User: What surface does this antibody Fv cover on its target, an archaeal DNA polymerase beta subunit?

Target: MIELARSWVSSLGFEVSAFLVGSYARGDFNLWSDVDIVLVSDVFSGNPLKRLENLDPPPGFQVIPLTVSEFRRLVEKRNPLAMEALEHGVVLRDDLRIRGGV

Starting Fv: VH: QVQLQESGAGLVKPSETLSLTCGVAGGSISAFDYSWIRQPPGKGLEWIGEINYLRRTNYNPSLKSRVTISVDTSKSQFSLKLSSVTAADTAVYYCARADGHLTPVSGLQYWGQGTLVTVSS VL: DIQMTQSPSILSASVGDRVTITCRASQSDDIEIAWYQQKPGKAPTLVIYDDTKLQSGVPSRFSGTESGTEFTLTISSLQPDDFATYYCQQLSYDTSTFGQGTKLEIK

Predicted complex (target, then binder):
């Protein structure tokens, strides 16, 4: 499942950082667990439906598409999803260097 | 423009299940977060719960054991069921929508007009 | 769980007054505040979201502030249309709570 997520994220044709979060990131998944992927990119605009239109993730993937400013706001507020992506989530791709570089 | 309309029985007997639907007109139901809120007569607002655009539900801990919120995209509706009702559940019930892009909830920009549900023998 | 305290319960004021309504949260982490106005017999209407942002169509005399665990709604010069009940709403990742409400009455 992580390899499918990594392969799909790698196929995205724009600058993006991507983190696996939720039960798969913590290693406490079961056969029916959804895969949660936080995407951070400034290519996103508008409502969630518009952001999801062209992503076409594999079945069972739950994608959470955030702009950079939205992600920063959630980190500033210490939102649990954003903090998991920043601190503990599996890095699938990190073009924006959100977790990388230090 | 987006319009929300609550519907369902206005009178419910004690110990039975309160069941309401919220019809969503003037936009897609699929991309937004939806909430139920109630207000007992003469009292304040109480958040019941929500269903987000990922179809995850969050409920008020004090009601969680009795509440179910769901979405029917084919009918452009979302619903509330509250089981084992008592007179304390008598309230005006509102449905509402947030224009959230995220798992965190934005403010509730669109509200239904509200419907009174009375729990009485 | 996050506790919210809204104060005052009742606020008496005159047209032209500056008024402030306060909500205090039990923690600052994972908290976003929205403010609503409700007139009798009507649904609430959104005034402020994301602590400080003014909803479209709301007059600029309304403002919100955030400082740690304290969030305020201020009306800089009270108008007749502003006499109503006001609620804060805390929004966290997995729960939400309304404050108890503030009834803003004409003095």
């Amino acid at each position: 499942m992580i390899e499918l997520a990594r392969s799909w994220v790698s196929s995205l044709g724009f600058e993006v950082s991507a983190f696996l979060v939720g039960s798969y990131a913590r290693g406490d998944f079961n056969l029916w667990s959804d895969v949660d992927i936080v995407l951070v990119s400034d290519v996103f605009s508008g409502n969630p439906l518009k952001r999801l239109e062209n992503l076409d993730p594999p079945p069972g993937f739950q994608v959470i598409p955030l702009t950079v400013s939205e992600f920063r706001r959630l980190v500033e507020k210490r939102n649990p999803l954003a903090m998991e992506a920043l601190e503990h989530g599996v890095v699938l791709r990190d073009d924006l260097r959100i977790r990388g570089g230090v | 423009q987006v319009q929300l309309q609550e519907s369902g029985a206005g009178l419910v007997k004690p110990s039975e299940t309160l069941s309401l639907t919220c019809g969503v007109a003037g936009g897609s139901i699929s991309a937004f977060d939806y909430s139920w809120i109630r207000q007992p007569p003469g009292k304040g607002l109480e958040w019941i719960g929500e269903i987000n655009y990922l179809r995850r539900t969050n409920y008020n801990p004090s009601l969680k054991s009795r509440v179910t919120i769901s979405v029917d995209t084919s009918k452009s509706q979302f619903s509330l069921k509250l089981s084992s009702v008592t007179a304390a559940d008598t309230a005006v019930y509102y449905c509402a929508r947030a224009d959230g892009h995220l798992t965190p909830v934005s403010g509730l920009q669109y509200w239904g007009q509200g419907t009174l549900v009375t729990v009485s023998s | 769980d996050i506790q919210m305290t809204q104060s005052p319960s009742i606020l008496s004021a005159s047209v032209g007054d500056r008024v402030t309504i306060t909500c205090r949260a039990s923690q600052s982490d994972d908290i976003e505040i929205a403010w609503y106005q409700q007139k009798p017999g009507k649904a609430p209407t959104l005034v402020i979201y994301d602590d400080t942002k003014l909803q479209s169509g709301v007059p600029s005399r309304f403002s919100g502030t955030e400082s740690g665990t304290e969030f305020t709604l201020t009306i800089s010069s009270l108008q007749p249309d502003d006499f109503a009940t006001y609620y804060c709403q805390q929004l966290s990742y997995d729960t939400s709570t309304f404050g108890q409400g503030t009834k803003l009455e004409i003095k």

Expert: The heavy chain covers the target's helix around Pro48 and strand residues Asp36, Ile64 and Leu66, and reaches Leu74. The light chain meets a basic stretch of the target, Arg73, Lys77 and Arg78, along with Pro80 and Leu81. Numbering is sequential along each chain. All structures and outcomes here are computed predictions, not laboratory measurements.

User: What does light p.Glu32Phe do?

Expert: It is predicted to be strongly beneficial. The CDR-L1 glutamate has no consistent target partner, whereas phenylalanine rests against target Arg73, Leu74 and Lys77. The ring probably suits the nonpolar surface formed by the leucine and the stems of the two basic residues. Light Asp30 also gains packing and a hydrogen bond with target Asn79. This mutant becomes the best design so far.

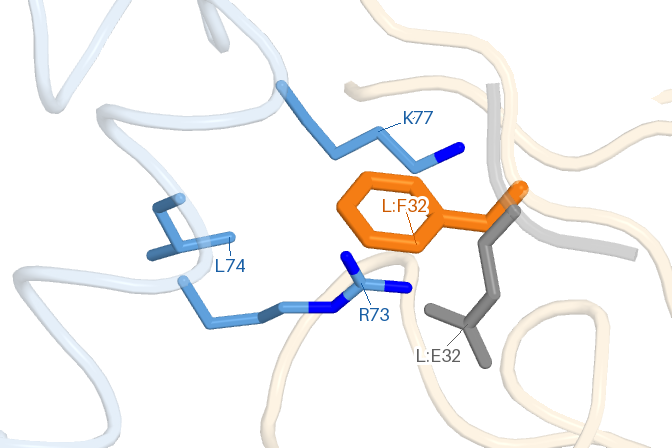
Light p.Glu32Phe, with the old side chain gray, the new one orange, and target Arg73, Leu74 and Lys77 blue. These views use one predicted model apiece and draw its polar contacts as dashes; the description keeps to bonds found in a majority of the models.

User: And heavy p.Ser30Lys?

Expert: The prediction is neutral. Serine at this CDR-H1 position makes no lasting contact, and lysine only grazes target Leu49. Heavy Tyr53 adds a hydrogen bond to the backbone of target Val63, with no evident benefit. Serine stays.

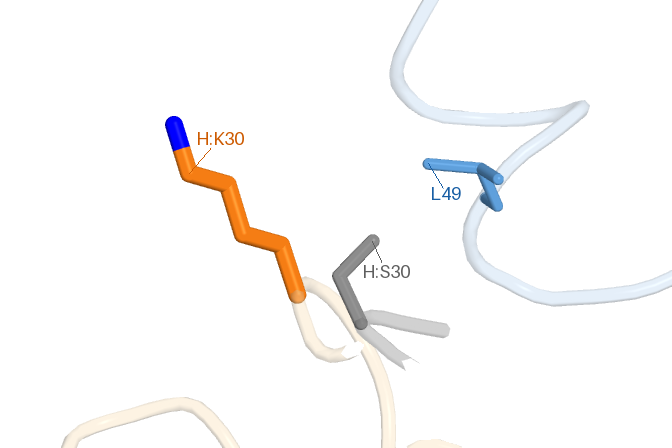
Heavy p.Ser30Lys beside target Leu49.

User: How does light p.Asp30Tyr fare?

Expert: It is predicted to be strongly deleterious. Tyrosine preserves this CDR-L1 position's backbone hydrogen bond with target Lys77 and its contact with Pro80, but loses the hydrogen bond and packing with Asn79. Light Tyr93 also leaves target Leu81. The small polar aspartate seems to fit this target loop better than a bulky ring, and it is retained.

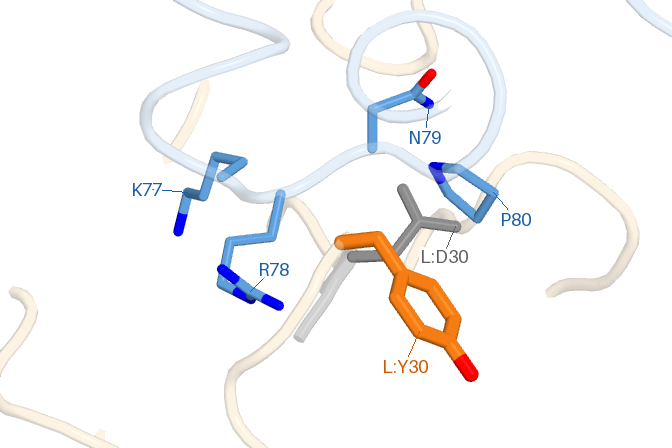
Light p.Asp30Tyr with target Lys77, Arg78, Asn79 and Pro80.

User: What about heavy p.Thr103Phe, in CDR-H3?

Expert: This substitution is predicted to be neutral. Threonine brushes target Leu74, while phenylalanine lies against target Leu81. The added hydrophobic contact brings no clear advantage, so it is not carried forward.

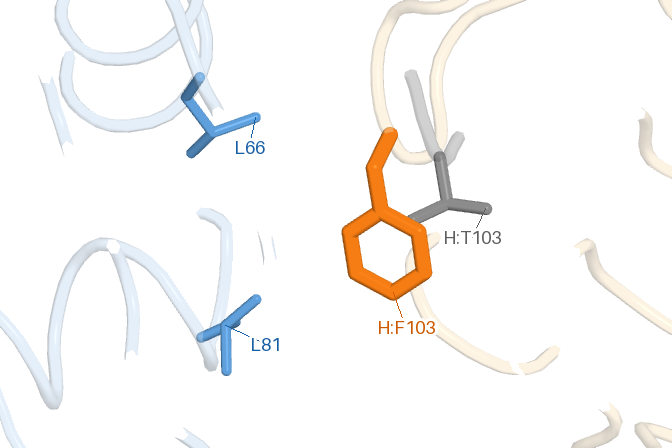
Heavy p.Thr103Phe with target Leu66 and Leu81.

User: What happens with light p.Tyr93Asn?

Expert: A deleterious effect is predicted, so tyrosine stays. This CDR-L3 residue trades contact with target Leu81 for contact with Pro80. Meanwhile heavy Ala31 meets target Pro48, and heavy Tyr53 hydrogen-bonds to the backbone of target Val63. These changes do not readily explain the decline.

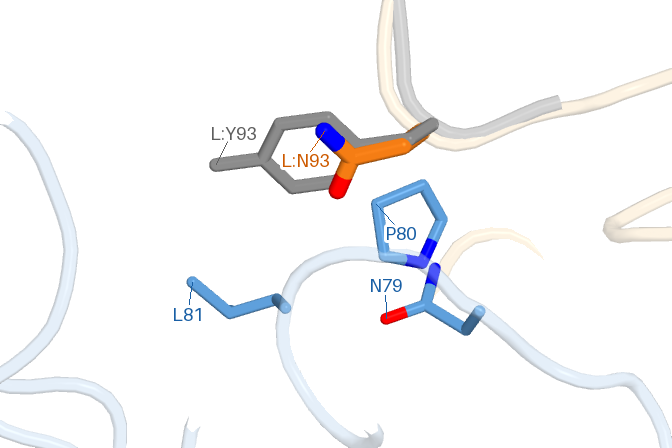
Light p.Tyr93Asn near target Asn79, Pro80 and Leu81.

User: And light p.Tyr93Ser at the same position?

Expert: This one is predicted to be neutral and is not kept. Serine also gives up target Leu81 and only skims Asn79 and Pro80. Losing the aromatic ring therefore cannot by itself account for the asparagine result.

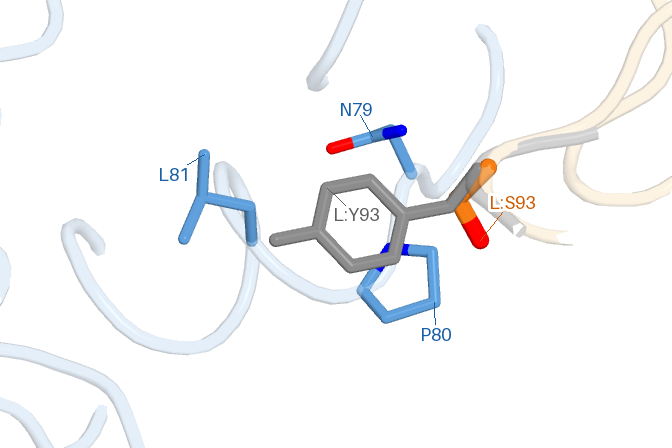
Light p.Tyr93Ser near target Asn79, Pro80 and Leu81.

User: What does light p.Asp29Glu change?

Expert: Its predicted effect is neutral. Either acid in this CDR-L1 position lies against target Arg78 and forms a salt bridge with it, so the extra methylene appears to be accommodated. Aspartate remains.

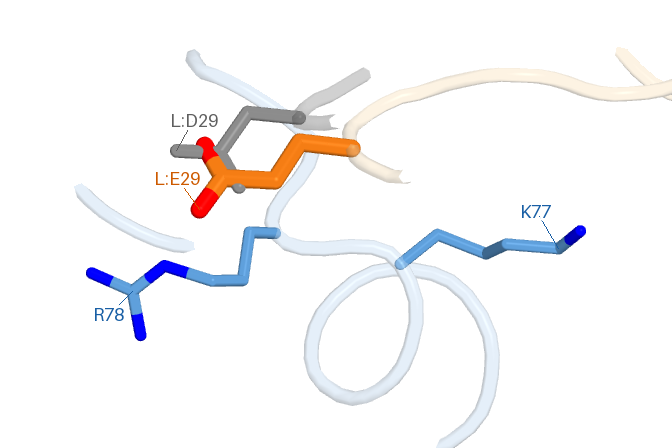
Light p.Asp29Glu with target Lys77 and Arg78.

User: How about heavy p.Val105Leu?

Expert: It is predicted to be beneficial. The CDR-H3 valine scarcely reaches target Leu74, while leucine settles against both Glu70 and Leu74. Its longer reach plausibly improves the fit to that helix, although light Phe32 loses contact with target Arg73. Heavy Leu105 joins light Phe32 in the best design so far.

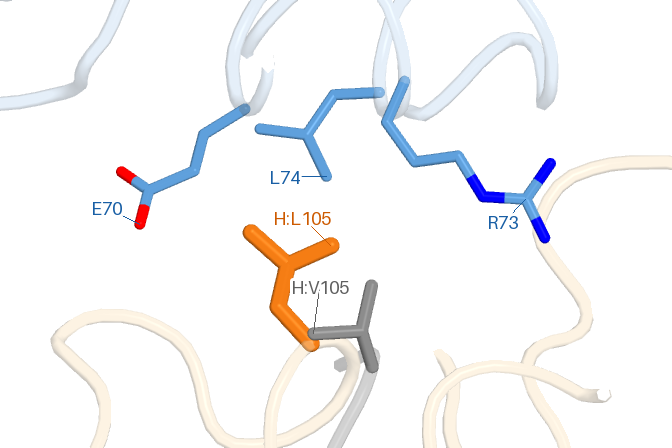
Heavy p.Val105Leu with target Glu70, Arg73 and Leu74.

User: What follows from light p.Asp50Ser?

Expert: The mutant is predicted to be neutral. The CDR-L2 salt bridge to target Arg73 gives way to a faint touch, but light Glu66 forms salt bridges with target Arg73 and Lys77, and light Phe32 regains target Arg73. These neighbors may compensate. The substitution is not adopted.

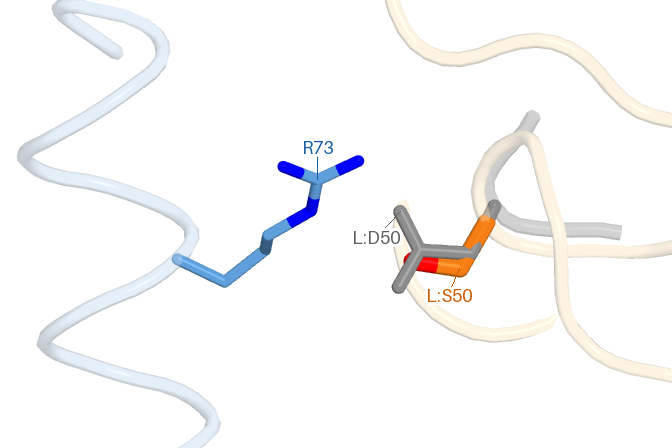
Light p.Asp50Ser beside target Arg73.

User: And heavy p.His101Val?

Expert: The prediction is beneficial. Histidine in this CDR-H3 position contacts target Pro48 and Pro65; valine contacts Pro48, Arg51 and Leu66. A compact nonpolar side chain may sit better between that helix and strand. Target Arg73 also gains packing from heavy Leu105 and a backbone hydrogen bond with light Asp50. With valine added, this is the best design so far.

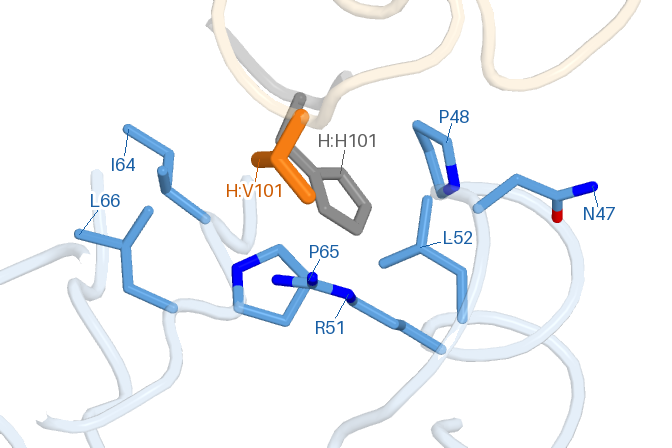
Heavy p.His101Val among target Pro48, Arg51, Pro65 and Leu66.

User: How does heavy p.Arg56His compare?

Expert: It is predicted to be neutral. The CDR-H2 arginine forms a salt bridge with target Asp36, which histidine hardly reaches. That charge pair apparently contributes little, though arginine stays.

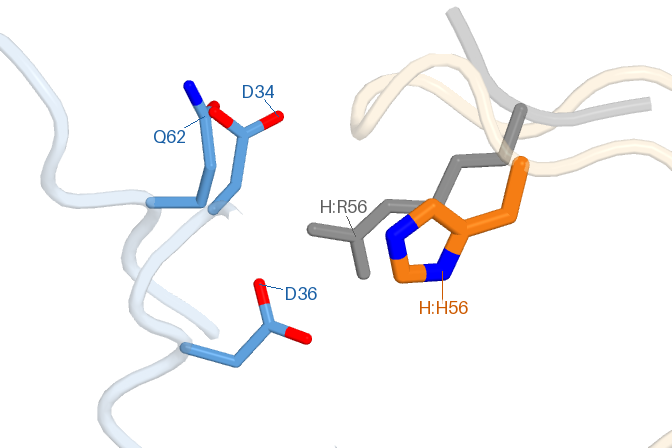
Heavy p.Arg56His with target Asp34, Asp36 and Gln62.

User: What about heavy p.Tyr53Arg?

Expert: A neutral outcome is predicted. Arginine loses the CDR-H2 tyrosine's contact with target Leu52 but keeps its hydrogen bond to the Val63 backbone. Elsewhere, the heavy chain loses some packing with target Pro48 and Arg73 and gains some with Leu49. The ring seems dispensable, but replacing it offers no gain, so it remains.

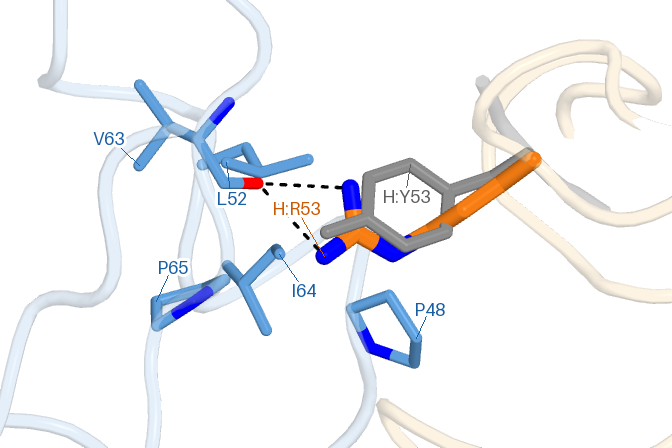
Heavy p.Tyr53Arg with target Pro48, Leu52 and Val63.

User: What does heavy p.Leu54Gly do?

Expert: It is predicted to be neutral and is not carried forward. The CDR-H2 leucine lies across target Gln62 and Ile64, while glycine just brushes Gln62. New contacts, from heavy Tyr53 to target Gln62 and heavy Ser28 to target Leu49, may offset this, though heavy Val101 loses target Pro48.

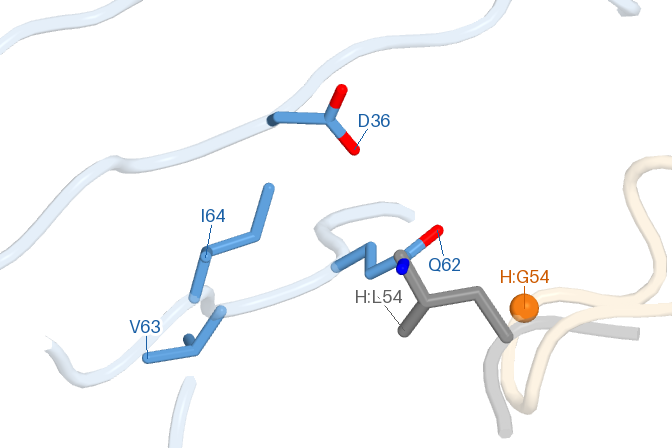
Heavy p.Leu54Gly with target Asp36, Gln62 and Ile64.

User: And heavy p.Leu54Glu?

Expert: This mutant is predicted to be strongly deleterious. Glutamate loses target Gln62 and Ile64 and finds no stable partner. The antibody shifts, separating heavy Ala31 and Phe32 from target Pro48, and heavy Val101 from target Leu66. Since glycine is tolerated, the likely problem is placing a negative charge near the target's nonpolar Ile64 and acidic Asp36. Leucine stays.

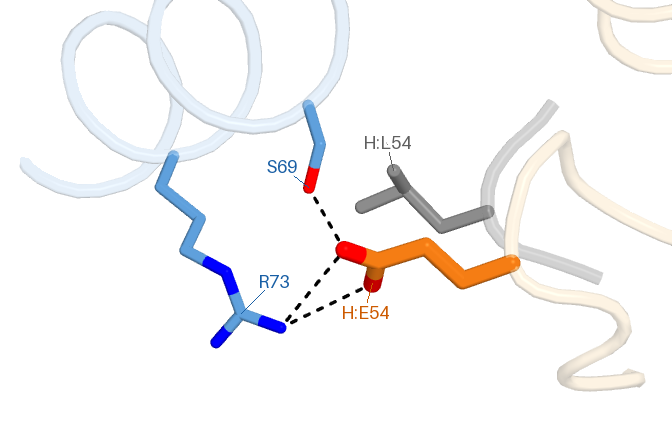
Heavy p.Leu54Glu, with the old binder overlaid on the new pose and target Ser69 and Arg73 drawn.

User: How does light p.Asp29Trp fare?

Expert: Its effect is predicted to be neutral. Tryptophan gives up the salt bridge and close contact with target Arg78, only glancing off it and Lys77. An acid thus seems unnecessary here, but the substitution is not kept.

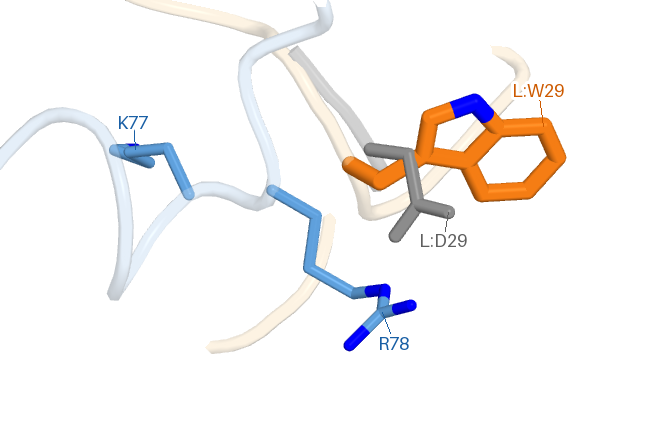
Light p.Asp29Trp with target Lys77 and Arg78.

User: Which design is best overall?

Expert: It is light p.Glu32Phe + heavy p.Val105Leu + heavy p.His101Val. The combination is predicted to be strongly beneficial relative to the start, with a confidently modelled interface.

Final Fv: VH: QVQLQESGAGLVKPSETLSLTCGVAGGSISAFDYSWIRQPPGKGLEWIGEINYLRRTNYNPSLKSRVTISVDTSKSQFSLKLSSVTAADTAVYYCARADGVLTPLSGLQYWGQGTLVTVSS VL: DIQMTQSPSILSASVGDRVTITCRASQSDDIFIAWYQQKPGKAPTLVIYDDTKLQSGVPSRFSGTESGTEFTLTISSLQPDDFATYYCQQLSYDTSTFGQGTKLEIK

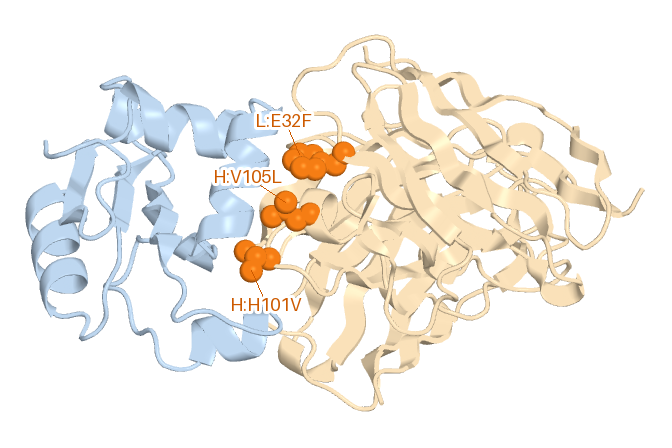
The final complex, with the target pale blue, the binder pale orange, and side chains that differ from the start as orange spheres.

User: What does this target want from a binder?

Expert: The predictions favor well-fitted nonpolar side chains: an aromatic ring at light 32 and leucine at heavy 105 around target Leu74, and a compact valine at heavy 101 between target Pro48 and Leu66. They also favor keeping the small, polar light Asp30, which hydrogen-bonds to target Asn79 and, backbone to backbone, to Lys77.

Light-chain acids complement the target's basic stretch, yet the salt bridges from light Asp29 and Asp50, like that from heavy Arg56, each appear dispensable when removed singly. The predictions argue against tyrosine at light 30, asparagine at light 93 and glutamate at heavy 54.